Mutational analysis of a minibinder against a structural protein of prophage PssSM-02

The target was a structural protein of prophage PssSM-02, or possibly one domain of it, with the sequence: MSAFYGRTAETALRLITRFGQPVTIRDIKPGEYDPETGSSGPETVTEQTAQGILLDFTGLEFQNNSLIKQGDKKLKVAAQGLEWAPDLLNKVVIQGRTWSIVPPLKEINPAGTPILYELQVRS

The starting minibinder had the sequence: DEEEEEEEEEEAEEILKFIKALVDLFLDIGPNILNKADGKDLEKLAKEYIKELQAFMKFVKEALQ

Predicted starting complex, target first:
């Protein structure tokens, strides 16, 4: 049973690697405030490389969800191999273009084995 | 027996959710290939897509036996 779920995650990674492209997930933390100077230090940036596929929303998806704006894309990211789970404050870099993540962020994890993340991204 | 039936139903539902996730991914990939590829690139990607689909169908058959 656990082998089946692992193979599913591996299959998702294989498909996205073959038919998608590499993406960079960027986590940016603000600098720490220094009360002696009244200023903050530099931002901390942490990155990981993942495999993703950038997709258009369908006309039906636009019709049924007013939160999807023109230019928004759907990004499916393979969960296997990620160092940390993406969150809404992360940025995604795809082919040199930086995207913000907007709600919703969905984890596809039907039985405790994450397969992929579905992100709505906006530039 | 009733407890065993509930466990079998839960297991089947979990397997189907995993299968559905991959089916959805295949449904996303197909149009994406058609939109981005042309000529020989399309033929190559279509052959690889069909190969992966055939492997997936075999995987599903084994999982549901």
């Amino acid at each position: 049973m656990s082998a089946f779920y692992g193979r599913t995650a591996e299959t998702a990674l294989r498909l996205i690697t073959r038919f998608g492209q590499p993406v960079t997930i960027r986590d940016i933390k603000p600098g720490e405030y220094d009360p002696e100077t009244g200023s903050s230090g530099p931002e901390t940036v942490t990155e990981q490389t993942a495999q993703g596929i950038l997709l258009d929303f369908t006309g039906l998806e636009f019709q049924n969800n007013s939160l999807i704006k023109q230019g928004d894309k759907k990004l499916k990211v393979a969960a296997q191999g990620l160092e940390w789970a993406p969150d809404l404050l992360n940025k995604v870099v795809i082919q040199g273009r930086t995207w913000s993540i907007v709600p919703p962020l969905k984890e596809i994890n039907p039985a405790g084995t994450p397969i992929l993340y579905e992100l709505q991204v906006r530039s | 027996d009733e407890e065993e039936e509930e466990e079998e139903e839960e297991e089947a539902e979990e397997i189907l959710k995993f299968i559905k996730a991959l089916v959805d991914l295949f449904l996303d990939i197909g149009p994406n290939i058609l939109n981005k590829a042309d000529g020989k690139d399309l033929e190559k990607l279509a052959k690889e897509y069909i190969k992966e689909l055939q492997a997936f169908m075999k995987f599903v058959k084994e999982a549901l036996q």

Every structure and outcome described here came from computational prediction, and none from laboratory measurement.

The starting design was the first reference. The mutation F18D was predicted to destabilize the complex. In the binder's first helix, Phe18 had lain against the target's Phe4, Tyr5, Thr8, Pro110, Ala111, Thr113 and Ile115. Aspartate formed a hydrogen bond to Thr8 but no longer reached Ala111 or Thr113, and a small charged group was probably a poor substitute for a ring in this largely nonpolar site.

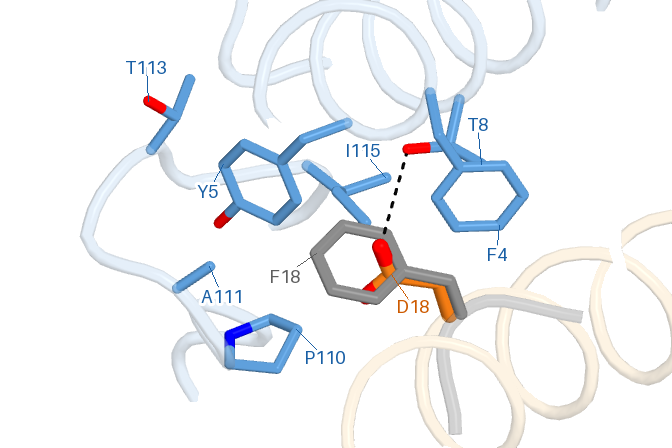
F18D beside target Phe4, Tyr5, Thr8 and Pro110, with the old side chain gray, the new one orange and target residues blue. Throughout, dashed lines are the polar contacts of just the one model drawn; only those that persist from model to model count as bonds in the text.

L25W, also in the first helix, was predicted to be very harmful. Leu25 had rested on Ala12, Leu15 and Ile16 of a target helix. With tryptophan the binder could not be placed reliably, perhaps because the indole was too large for that space.

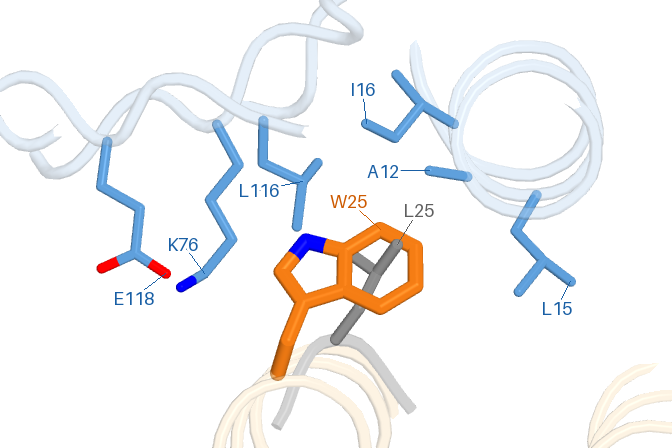
L25W with target Ala12, Leu15 and Ile16.

A turn further along, I29L was predicted to be harmful. Ile29 had touched the target's Phe19, and leucine added Leu15 and Ile53. Elsewhere, however, binder Asn32 left target Leu55, and binder Glu52 lost its salt bridge to target Arg18. The change in shape may have disturbed the surrounding fit.

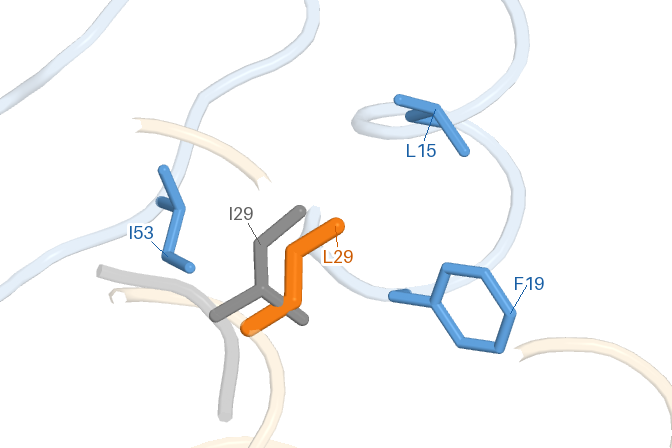
I29L with target Leu15, Phe19 and Ile53.

The combination I15L/D28V/E52V was predicted to destabilize the complex severely and gave no dependable binding arrangement. Binder Ile15 had contacted the target's Met1 and Phe4, while Asp28 had paired with target Lys76, and Glu52, in the second helix, with target Arg14 and Arg18. Removing both carboxylates was a plausible cause, although no mutation was tested separately.

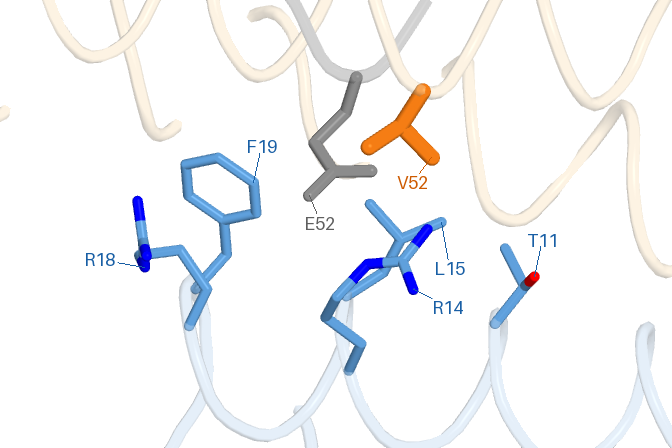
E52V with target Arg14, Leu15 and Arg18.

For I29A, the predicted harm was large. Alanine still touched the target's Phe19, and binder Asn32 gained a hydrogen bond to that residue's backbone. Yet binder Glu48 left Phe19, Asn32 left target Leu55, and binder Glu14 lost its hydrogen bond to target Tyr5. Together with I29L, this suggested that both the bulk and the branching of isoleucine mattered.

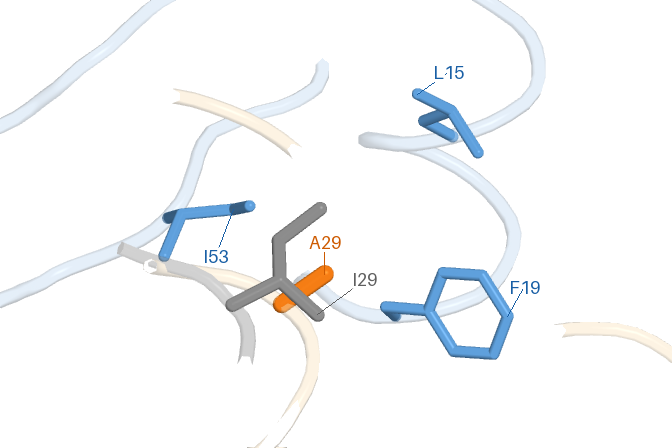
I29A with target Leu15, Phe19 and Ile53.

F18Y was predicted to stabilize the complex and became the reference. Tyrosine kept all of the phenylalanine's contacts and added hydrogen bonds to the backbone of Ala111 and Thr113 in a target loop. Binder Ile19 also met target Phe4, and binder Leu22 met target Ile115. The hydroxyl apparently satisfied polar backbone groups without giving up the packing of the ring.

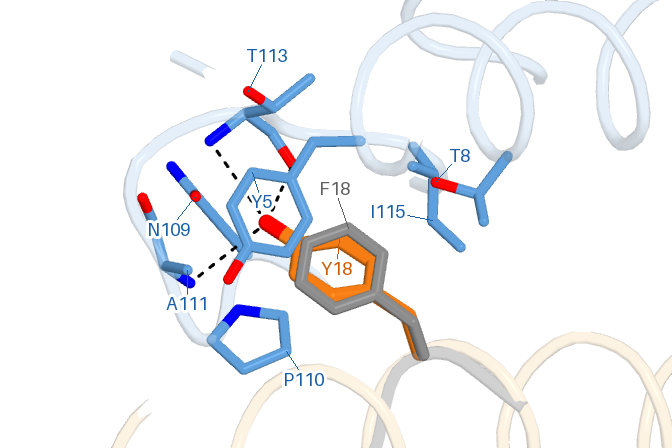
F18Y with target Tyr5, Thr8, Pro110, Ala111 and Thr113.

Against this reference, A21Q/L25F/L45S was predicted to be strongly destabilizing. Gln21 reached the target's Ile108, which alanine had only grazed, and Ser45 retained contact with target Phe19. Phe25 lost target Leu15 and extended to Lys76 and Leu116, while binder Glu14, Ile15 and Lys17 each lost a packing contact. An oversized residue 25 would agree with L25W, but the other mutations may have contributed.

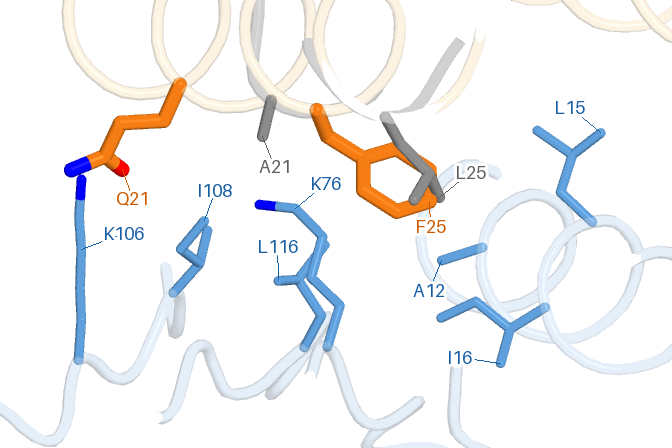
L25F and A21Q with target Ala12, Leu15, Ile16, Ile108 and Leu116.

I33L/L45I/E62P was predicted to be harmless but offered no advantage, so the reference stood. Leu33 maintained contact with the target's Phe19, whereas Ile45 scarcely reached it. Pro62 had no consistent partner, but the glutamate had only brushed target Arg7 in the reference. These positions seemed to be tolerant margins of the interface.

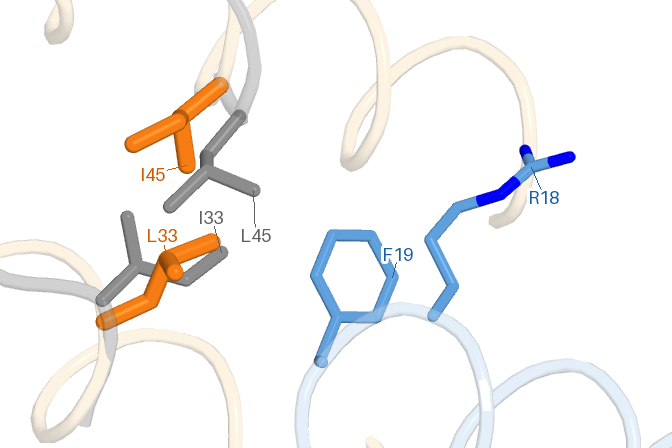
I33L and L45I with target Arg18 and Phe19.

The prediction for L25K was one of severe harm, and no reliable complex emerged. Lysine put a charge where leucine had covered the target's Ala12, Leu15 and Ile16, and burying it there would be expected to be costly.

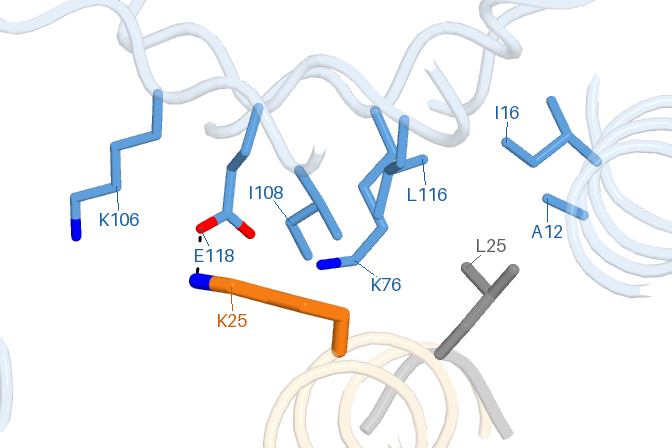
L25K with target Ala12, Ile16, Lys76 and Leu116.

L22M was predicted to be neutral and was not retained. Like leucine, methionine lay against the target's Thr8, Thr11, Ala12 and Ile115, although binder Glu52 lost its salt bridge to target Arg18. A flexible nonpolar chain of similar size appeared to serve equally well.

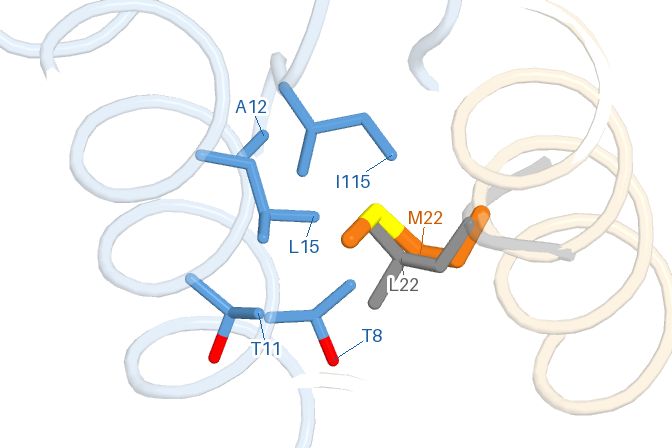
L22M with target Thr8, Thr11, Ala12 and Ile115.

The design Y18W/A21V/N32L was predicted to be harmful. Trp18 covered the same target residues as tyrosine but lacked its hydrogen bonds to the loop backbone. Val21 gained firmer contact with target Ile108, and Leu32 kept target Leu55 but lost Ile53. The missing hydroxyl was a likely factor, though its share could not be isolated.

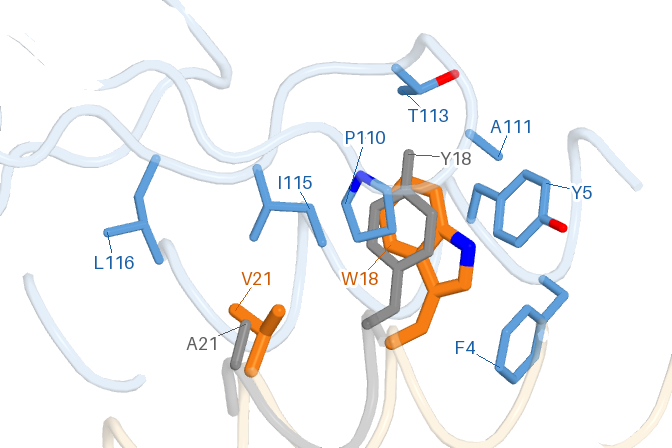
Y18W and A21V with target Tyr5, Pro110, Ala111, Thr113 and Leu116.

In the second helix, Y49L left the predicted stability essentially unchanged, and the reference was kept. Leucine took over the tyrosine's contact with target Phe19, suggesting that a ring was unnecessary. Binder Lys44 came near the like-charged target Arg18, which lost its salt bridge to binder Glu52, at no evident cost.

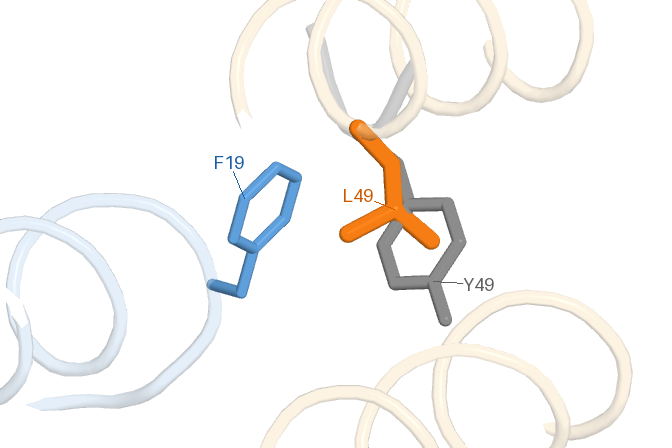
Y49L with target Phe19.

L25T/Y49N/A63V was predicted to destabilize the complex greatly, leaving the binder's position uncertain. Polar residues replaced Leu25, on the target's Ala12, Leu15 and Ile16, and Tyr49, on its Phe19, while valine added bulk where Ala63 had met target Phe4. Earlier designs made position 25 the leading suspect without clearing the others.

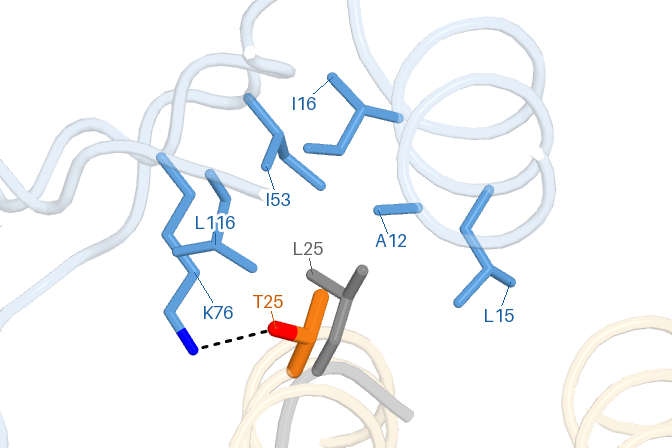
L25T with target Ala12, Leu15 and Ile16.

On its own, L25A was predicted to be highly harmful. Alanine lost the leucine's partners and only grazed the target's Lys76, Leu116 and Glu118. The binder shifted, bringing its Tyr18 and Leu22 against target Ile108, while its Glu14, Ile15 and Lys17 lost contacts. Since smaller, larger and charged replacements had each fared badly, Leu25 probably held the helix in register through a close nonpolar fit.

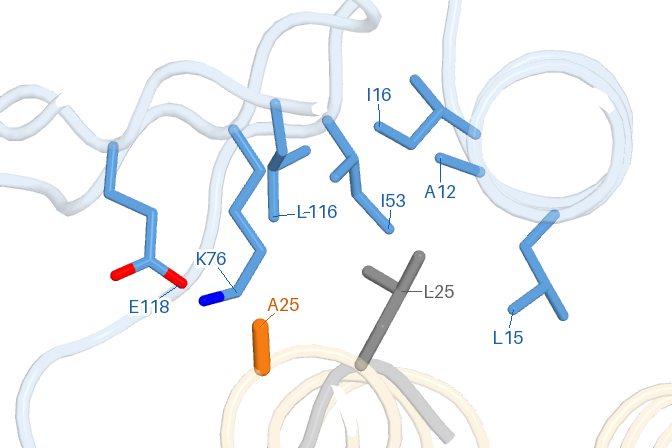
L25A with target Ala12, Leu15, Ile16, Lys76 and Leu116.

D28E/N32H/Y49L was predicted to be helpful and became the new reference. The longer Glu28 kept the aspartate's contact with target Leu55 and its salt bridge to Lys76, and added a bridge to Lys74. His32 remained on the target's Ile53 and Leu55 and formed a hydrogen bond to the backbone of Phe19, whose contact with residue 49 persisted. Binder Leu25 lost target Ala12, and binder Ile33 lost Phe19. Because Y49L alone had been neutral, the gain probably arose at position 28, position 32 or both.

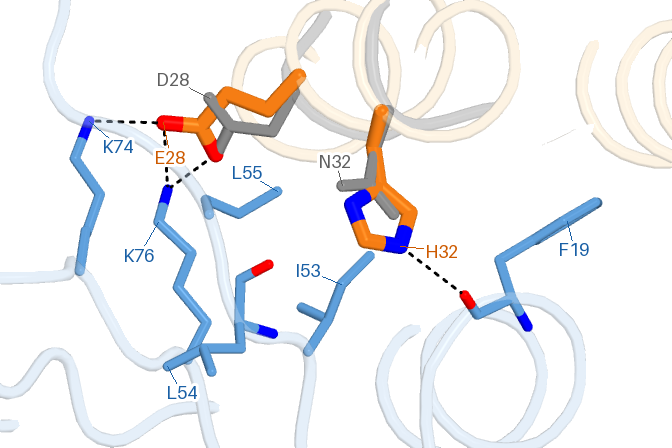
N32H and D28E with target Phe19, Ile53, Leu55, Lys74 and Lys76.

Relative to that design, E11L/L25A/F59V was predicted to be severely destabilizing. Leu11 packed against the target's Met1, which glutamate had hardly touched, and Val59 kept target Phe4 and Arg7 but lost Thr8. Ala25 exchanged target Leu15 and Ile16 for Lys76. Binder Tyr18 lost its hydrogen bond to target Ala111, and binder Glu28 approached the like-charged Glu61 and Glu118 of the target. L25A, already very harmful alone, could have accounted for much of this.

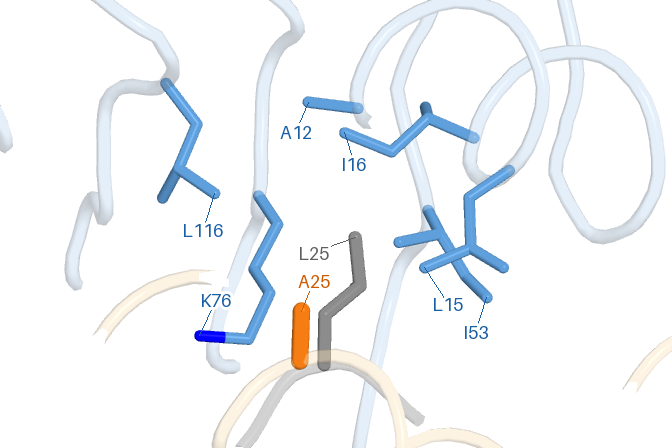
L25A with target Ala12, Leu15, Ile16 and Lys76.

I15V was predicted to be harmless, with no gain, and was not adopted. Valine preserved the isoleucine's contact with the target's Phe4, so the extra carbon appeared dispensable.

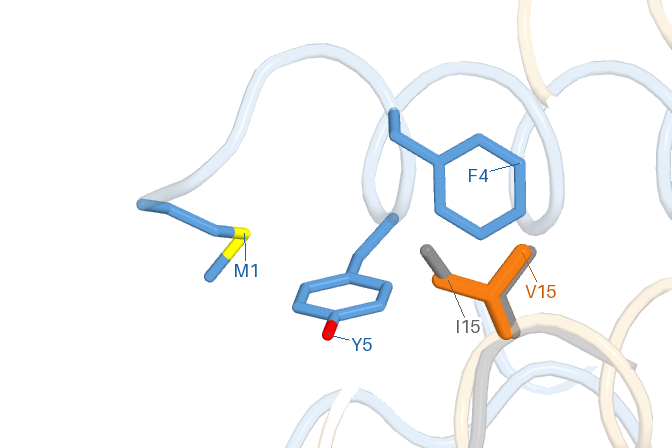
I15V with target Met1, Phe4 and Tyr5.

The best design therefore carried F18Y/D28E/N32H/Y49L. Its interface was modelled with confidence, and its complex was predicted to be far more stable than that of the starting design.

Its sequence was: DEEEEEEEEEEAEEILKYIKALVDLFLEIGPHILNKADGKDLEKLAKELIKELQAFMKFVKEALQ

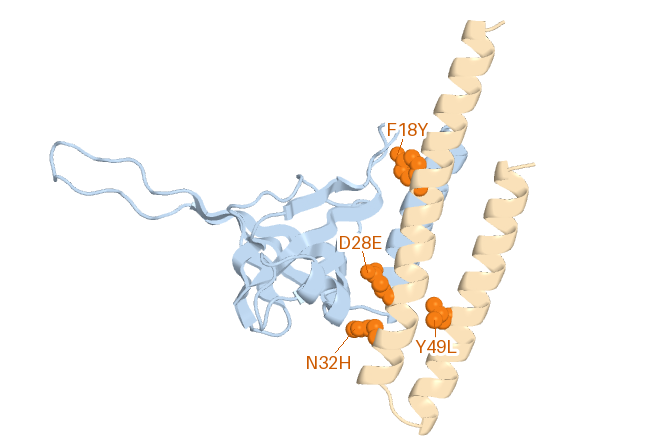
The final complex, with the target pale blue, the binder pale orange and side chains that differ from the start as orange spheres.

Overall, the predictions favored an interface carried by the binder's first helix. Position 18 did best as tyrosine, with its ring against the target's Phe4, Tyr5, Thr8 and Pro110 and hydrogen bonds to the backbone of Ala111 and Thr113. Position 25 called for leucine against target Leu15 and Ile16, and position 29 for isoleucine beside target Phe19. Glutamate at 28, reaching target Lys74 and Lys76, and histidine at 32, bonding to the Phe19 backbone, were favored when introduced together. Positions 15, 22 and 49 accepted the alternative nonpolar residues tried singly, and 33, 45 and 62 tolerated a joint change. The predictions argued against every tested replacement of Leu25 or Ile29, against aspartate at 18 and, less conclusively, against removing the acidic side chains at 28 and 52 that faced the target's lysines and arginines.